Q: The target is the urease accessory protein UreF from a Gammaproteobacteria bacterium, with this sequence: MFFEHGLARTDIPVLLRVYDATRDGDDEGALWWSRQLLAMRETAELRLEDLSMGAALLRLLPELGVLVPAAELPFAAAFAIGASAWNVDPTDACAGYAWSWSEQQVAAAIKLVPLGHTAGQRLLLALGERIEQAVTIASGLGDEELGMSLPGLAIASARHETQYTRLFRS

The starting minibinder is: SPSSESLENAVKFAIAVARFTRRLEERLKDPSLSPEQRAQLERLREIAELVQGMFVGIIAYLLAREEKEKKKQ

Computed backbone of the complex, before any changes:
């Protein structure tokens, strides 16, 4: 539920756009989409954690030969930049990102329910199918369906009343 | 195939991150690090491990999917 209605309508669509911007050498586009993703975060605490994770990744990426356009971006954007620079397919990058968000839940379930090797592999394949569904949803969303129909400053004034609707509408 | 190339690139990236994580672990053995320097390196290691896990997950998923497709044939 969260997987298909949260990440598929926020992080993953923005990841794909930053990925493409990076491949096109469009630093301004990557920065713009990063700001849109931050505007989707419901609380200052979520924004600060997202930027903290992103900043750490942006310090790592140059060590791997990746040029970065800023010192702070949300984590999904920083990940998209790295994956794009290393020529990991955008679908595979989305899979890795979605895996990171689900791994805590999967690890907890494995510890609480004894799973054999075959059951573990079935869980991994089922997760992969959910990830593919989320990527399909995200790829079909237009820019307005992310809640970003306005210049960035105008979105701040609308965010007060409609943020919940944008993040969770089907 | 195109998906085979992406798998190779994911493996190369995961190896590069693992090597970087190793270098971080060696740097963290330095007793002269300030508490601030240590905290920064620990945070960087945490993110490096997260990213490594993401690419290992991609690799595991792609391999499992390939096996499922071979059994259908």
């Amino acid at each position: 539920m969260f997987f298909e209605h949260g990440l598929a309508r926020t992080d993953i669509p923005v990841l794909l756009r930053v990925y493409d911007a990076t491949r096109d050498g469009d630093d301004e586009g990557a920065l713009w989409w990063s700001r849109q993703l931050l505007a989707m975060r419901e609380t200052a605490e979520l924004r600060l954690e997202d930027l903290s994770m992103g900043a750490a990744l942006l310090r790592l990426l140059p060590e791997l030969g990746v040029l970065v356009p800023a010192a702070e971006l949300p984590f999904a954007a920083a990940f998209a930049i790295g994956a794009s620079a290393w020529n990991v397919d955008p679908t595979d990058a989305c899979a890795g990102y979605a895996w990171s968000w689900s791994e805590q839940q999967v690890a907890a379930a494995i510890k609480l329910v004894p799973l054999g090797h075959t059951a573990g592999q079935r869980l991994l394949l089922a997760l992969g199918e959910r990830i593919e569904q989320a990527v399909t949803i995200a790829s079909g969303l237009g820019d307005e369906e992310l809640g970003m129909s306005l210049p960035g400053l105008a979105i701040a004034s609308a965010r007060h009343e409609t943020q919940y609707t944008r993040l969770f509408r089907s | 195939s195109p998906s085979s190339e992406s798998l190779e690139n994911a493996v190369k990236f995961a190896i590069a991150v693992a090597r970087f994580t190793r270098r971080l672990e060696e740097r963290l053995k330095d007793p002269s690090l300030s508490p601030e320097q240590r905290a920064q390196l620990e945070r960087l290691r945490e993110i490096a491990e997260l990213v490594q896990g993401m690419f290992v997950g991609i690799i595991a998923y792609l391999l499992a999917r390939e096996e499922k497709e071979k059994k259908k044939q």

A: All the structures and effects discussed here are computed predictions rather than measurements, and real binding may differ.

Q: What happens with valine in place of Ala16 and serine in place of Leu44, in the binder's first and second helices respectively?

A: This mutant is strongly disfavored by the calculation, so the starting design remains the incumbent. Val16 keeps alanine's contact with target Trp86 and adds Leu64. Leu44 lies against target Arg59 and Leu60, whereas serine only grazes Arg59. Lost hydrophobic cover is a plausible cause, though crowding by valine could contribute.

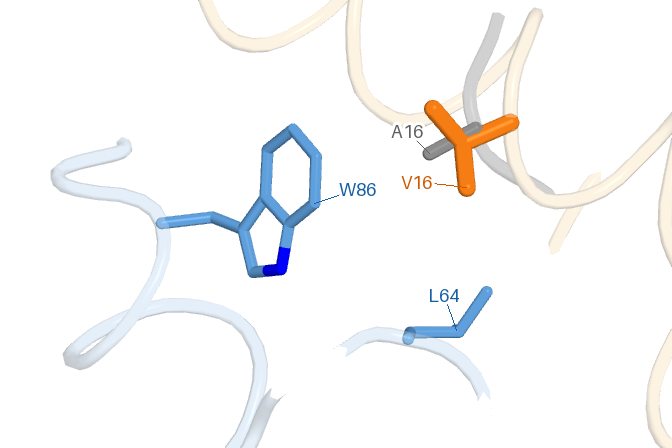
Valine in place of Ala16 near Leu64 and Trp86, with the old side chain gray, the new one orange and target residues blue. In every panel, a dashed line is a polar contact in that particular model; the text follows the consensus of the predictions, so the two can differ.

Q: How about methionine in place of Ile47 and phenylalanine in place of Ile58, both in the second helix?

A: The pair comes out behind in the prediction. Met47 retains target Met53, Ala56 and Leu57 and reaches Phe75, while Phe58 adds target Ala95 and Trp99 to Asp92 and Gly96. However, binder Leu50 and Val51 lose their hydrophobic partners, and binder Arg43 loses its hydrogen bond to target Ser52. The new side chains may gain reach at their neighbors' expense.

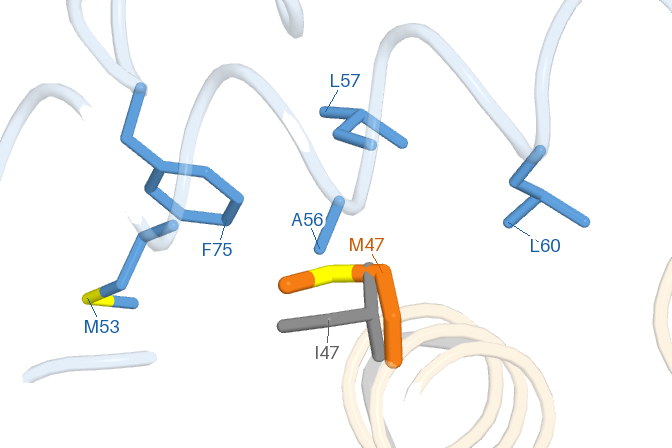
Methionine in place of Ile47, with target Met53, Ala56, Leu57, Leu60 and Phe75.

Q: And proline in place of Ala16, with lysine in place of Arg65?

A: That is a poorer predicted binder. Pro16 gives up target Trp86 and scarcely meets Leu64. Proline also lacks the backbone hydrogen that a helix needs, so it may distort the first helix. In the second, Arg65 only brushes target Glu132, and lysine finds no lasting partner.

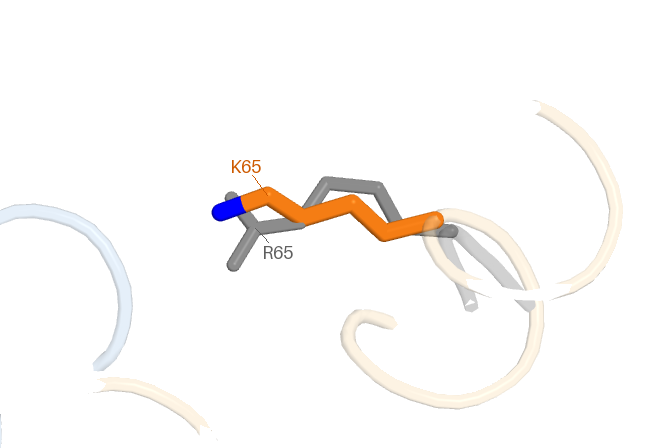
Lysine in place of Arg65, with the old binder laid onto the new pose and no target residue close enough to draw.

Q: What follows from serine in place of Phe13 and leucine in place of Ile47?

A: These replacements are expected to reduce affinity sharply. The mutant cannot be placed reliably on the target, so its new contacts are unknown. In the incumbent, Phe13 rests against target Leu64 and Trp86, and Ile47 against Met53, Ala56 and Leu57. Losing the aromatic ring is the more drastic chemical change, but leucine's different branching may matter too.

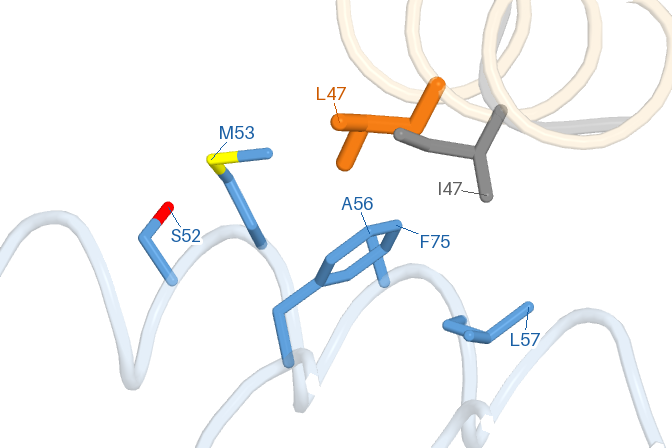
Leucine in place of Ile47, with target Ser52, Met53, Ala56, Leu57 and Phe75.

Q: Consider asparagine in place of Ser6, in the N-terminal loop, and tyrosine in place of Met54, in the second helix.

A: The mutant comes out far behind in the prediction. Asn6 preserves serine's hydrogen bonds to target Asp92 and the Asp89 backbone. Met54 nestles among target Phe75, Phe79, Gly96, Tyr97 and Ser100; tyrosine loses Gly96, although it gains a backbone hydrogen bond with Ser100. Binder Ile58 also leaves target Asp92, suggesting that the rigid ring fits poorly and shifts the helix.

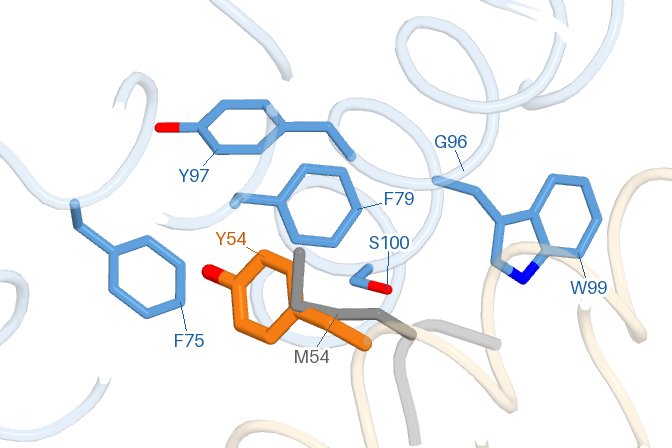
Tyrosine in place of Met54, with target Phe75, Phe79, Gly96, Tyr97, Trp99 and Ser100.

Q: What about arginine in place of Asn9 and glutamine in place of Leu62?

A: The calculation disfavors them. In the first helix, Arg9 keeps the hydrogen bond to the backbone of target Asn87. In the second, Gln62 adds a hydrogen bond to target Asp92, which leucine merely touches. Neither looks harmful locally, but binder Tyr61 loses its contact with target Gly128 and its hydrogen bond to Glu132, which may offset the gain.

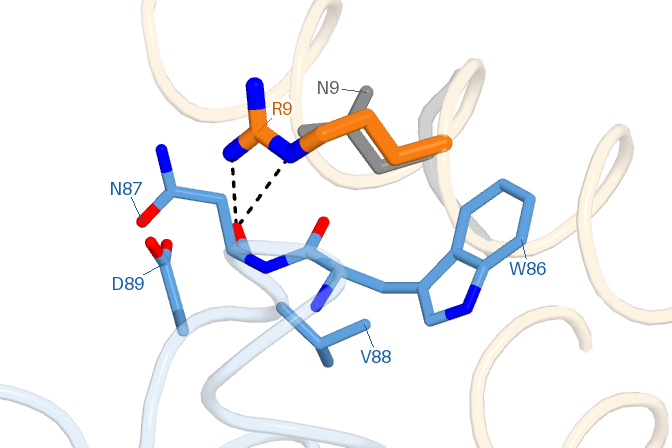
Arginine in place of Asn9, with target Trp86, Asn87, Val88 and Asp89.

Q: Suppose the second helix has tyrosine in place of Val51 and tyrosine in place of Ala64.

A: The result is a much poorer predicted binder. Val51 touches target Leu57, and tyrosine extends to Leu60, Leu61 and Phe79. Tyr64 keeps target Leu125 and takes up Gly128, which binder Tyr61 loses. The extra contacts do not explain the drop, though large rings may be hard to accommodate where small side chains sit.

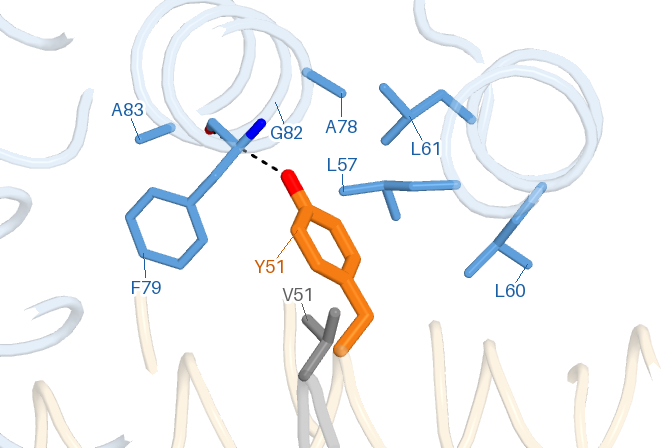
Tyrosine in place of Val51, with nearby target residues including Leu57, Leu60, Leu61 and Phe79.

Q: In the first helix, what of tyrosine in place of Ala10 and tyrosine in place of Phe20?

A: Predicted affinity is about the same, and the starting design stays the incumbent. Ala10 hardly reaches target Val88, while tyrosine lies against it and hydrogen-bonds to Asp92 and the Asp89 backbone. Binder Ser6 loses those same bonds, so this looks like an exchange. Tyr20 meets target Leu60 and Glu63 just as phenylalanine does.

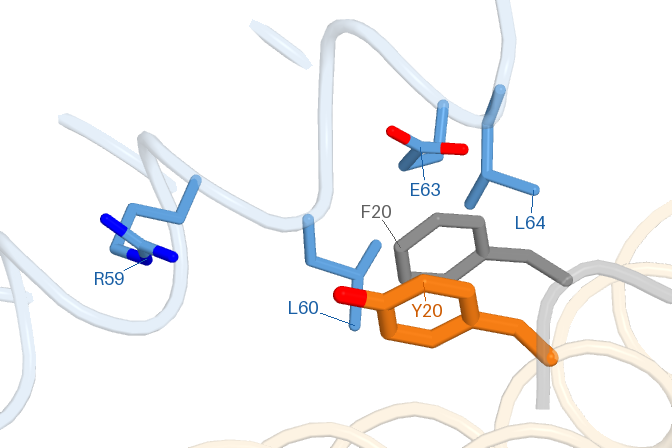
Tyrosine in place of Phe20, with target Arg59, Leu60, Glu63 and Leu64.

Q: How does the binder fare with asparagine in place of Lys12 and arginine in place of Gly53?

A: It comes out ahead in the prediction and becomes the incumbent, carrying both replacements forward. In the first helix, Asn12 has only a faint version of lysine's contact with target Trp86. In the second, Gly53 just skims target Trp99, whereas arginine forms a salt bridge with Glu103. That charge pairing may help, as may arginine's greater preference for helices, but neither replacement is tested alone.

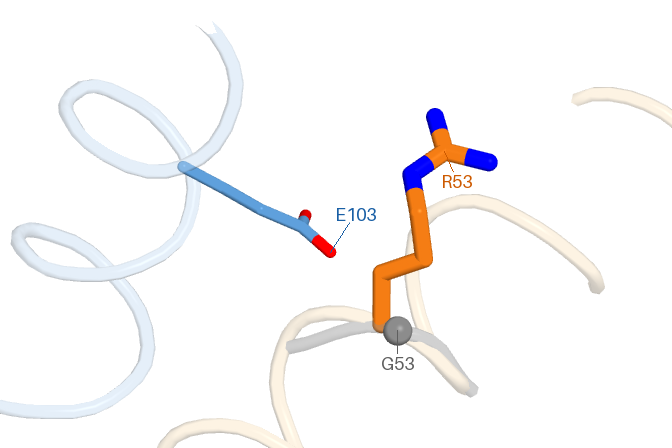
Arginine in place of Gly53, with target Glu103.

Q: On that design, what about methionine in place of Leu44 and glutamate in place of Leu50?

A: Together they are expected to reduce affinity. Met44 keeps leucine's contacts with target Arg59 and Leu60. Glu50, however, gives up the hydrophobic contact with target Phe75 and brings a negative charge close to Glu103. Repulsion combined with lost packing is the likelier explanation.

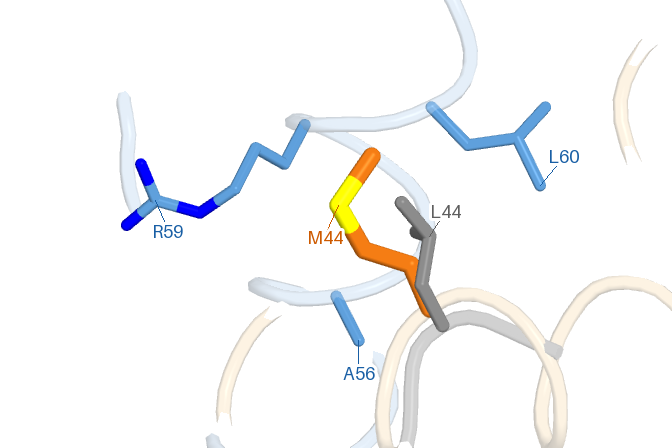
Methionine in place of Leu44, with target Ala56, Arg59 and Leu60.

Q: And valine in place of Ala48, with phenylalanine in place of Leu62?

A: This mutant is disfavored by the calculation. Both sites lie at the fringe of the second helix's interface. Val48, like alanine, only grazes target Leu60, and Phe62 loses leucine's light touch on target Asp92. The added hydrophobic bulk finds nothing to cover, though these small contact changes do not clearly account for the decline.

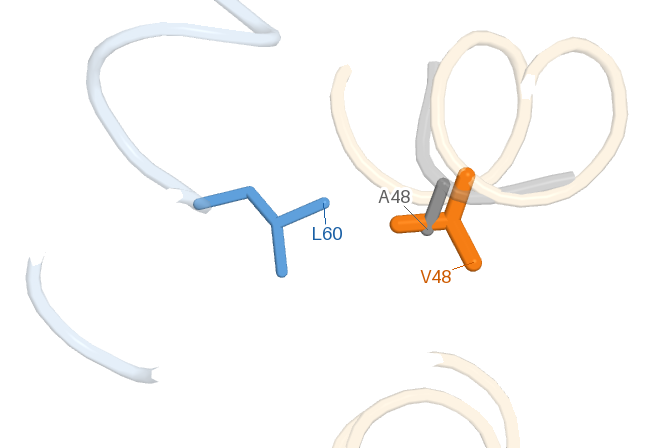
Valine in place of Ala48, with target Leu60.

Q: What happens with glutamate in place of Phe20 and glycine in place of Arg53?

A: The calculation finds little difference, so the incumbent keeps Phe20 and Arg53. Glu20 still lies against target Leu60 and Glu63, despite sharing the latter's charge. Restoring Gly53 removes the salt bridge with target Glu103. Unless the effects cancel, that bridge is not essential, which cautions against crediting it alone for the earlier gain.

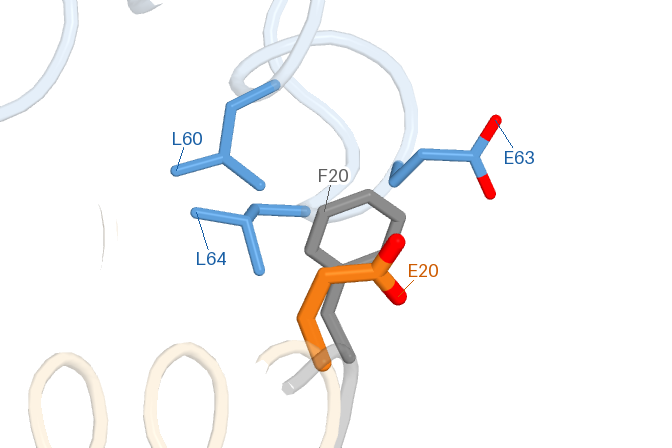
Glutamate in place of Phe20, with target Leu60, Glu63 and Leu64.

Q: What about asparagine in place of Ser6, this time with arginine in place of Leu62?

A: This is a better predicted binder, and it takes over as the incumbent with both replacements. Asn6 has no persistent target contact here, giving up serine's hydrogen bonds to Asp89 and Asp92. Arg62 forms a salt bridge with target Asp92, which leucine hardly reaches, and binder Tyr61 gains a hydrogen bond to target Thr91. A positive partner plausibly suits that acidic site, although arginine's share is not isolated.

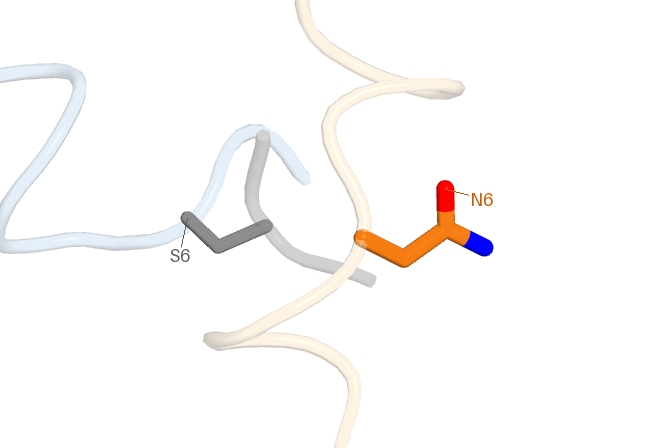
Asparagine in place of Ser6, with the old binder laid onto the new pose and no target residue close enough to draw.

Q: From there, how about glycine in place of Ser3 and isoleucine in place of Ala16?

A: The calculation disfavors this heavily. In the N-terminal loop, Gly3 loses only a glancing contact with target Asp89. Ile16 trades target Trp86 for Leu64, while binder Asn12 also parts from Trp86 and binder Phe13 from target Gly82. Alanine may let the first helix sit close, which fits the poor predictions with valine and proline, though each comes with another replacement.

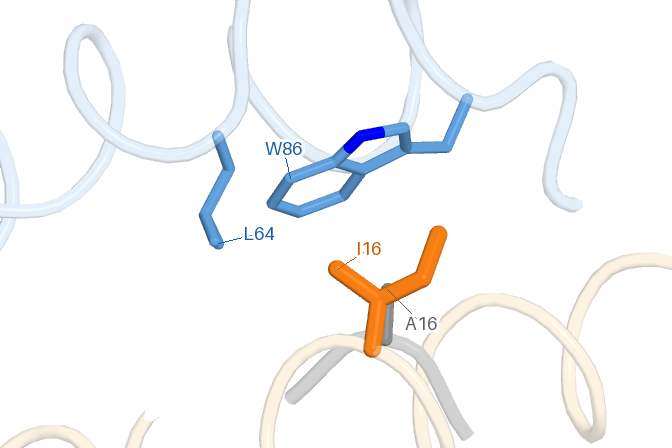
Isoleucine in place of Ala16, with target Leu64 and Trp86.

Q: What is expected from arginine in place of Phe20 and isoleucine in place of Leu50?

A: The mutant comes out roughly level, and the incumbent stands. Arg20 keeps target Leu60 and Glu63 and adds a salt bridge to the latter. Ile50 holds on to target Phe75 but lets go of Ser100. Position 20 appears indifferent to charge, perhaps because it is partly exposed.

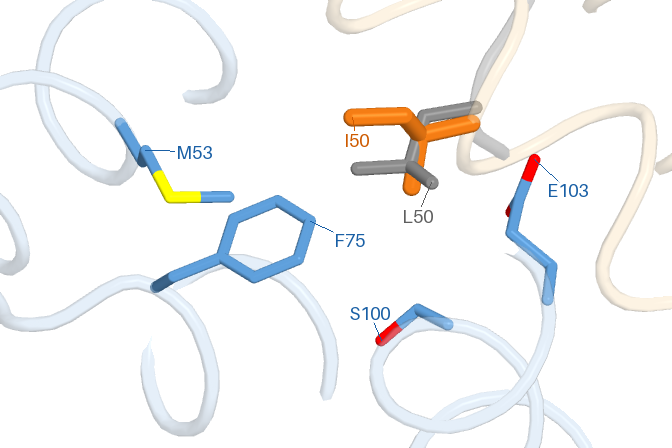
Isoleucine in place of Leu50, with target Met53, Phe75, Ser100 and Glu103.

Q: And alanine in place of Glu46, with isoleucine in place of Met54?

A: No clear change in affinity is predicted, so neither is kept. Position 46 has no stable target contact with either side chain. Ile54 reproduces methionine's contacts with target Phe75, Phe79, Gly96, Tyr97 and Ser100, suggesting that this pocket accepts an aliphatic substitute more readily than tyrosine.

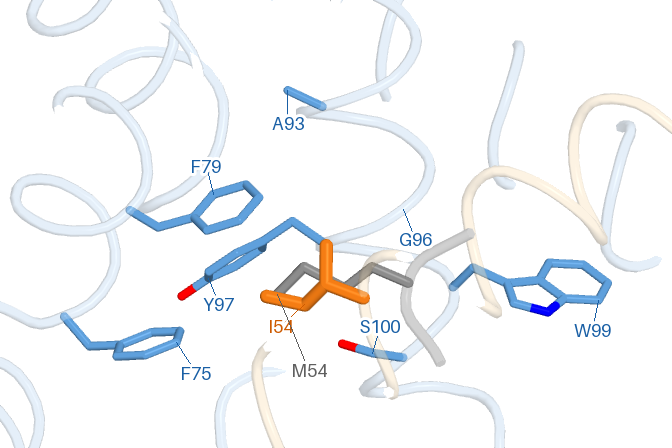
Isoleucine in place of Met54, with nearby target residues including Phe75, Phe79, Gly96, Tyr97 and Ser100.

Q: Which design is best overall?

A: The one carrying Asn6, Asn12, Arg53 and Arg62. It is a far better predicted binder than the start, and its interface is modelled with confidence. Its sequence is: SPSSENLENAVNFAIAVARFTRRLEERLKDPSLSPEQRAQLERLREIAELVQRMFVGIIAYRLAREEKEKKKQ

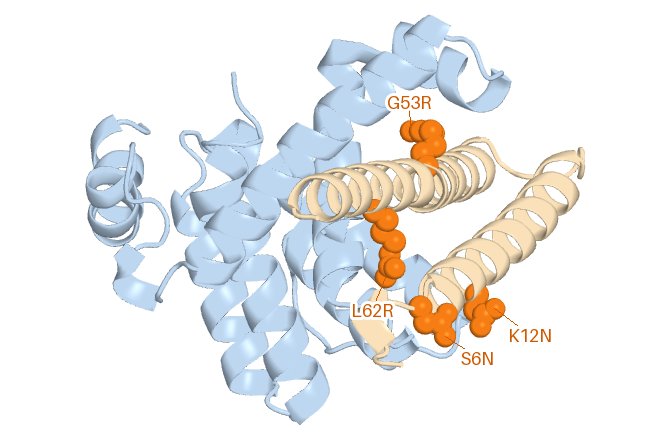
The final complex, with the target pale blue, the binder pale orange and side chains that differ from the start as orange spheres.

Q: What does this target want from a binder?

A: The predictions favor a closely fitted hydrophobic core, although paired replacements leave each position's role an inference. On the binder's first helix, that means aromatic Phe13 and small Ala16 against target Trp86. On the second, it means Leu44 by target Leu60, Ile47 by Met53 and Leu57, leucine or isoleucine at 50 by Phe75, and methionine or isoleucine at 54 by Phe79 and Tyr97.

Around that core, the favored design offers arginine at 53 and 62 to target Glu103 and Asp92, though the former may be dispensable. Binder Asn9, Tyr61 and Lys68 pair with target Asn87, Thr91 and Glu132 respectively, while position 20 tolerates aromatic or charged side chains.

The predictions argue against serine at binder positions 13 or 44, branched side chains or proline at 16, glutamate at 50, and added aromatic bulk at 51, 54, 58, 62 or 64, even where it touches more of the target.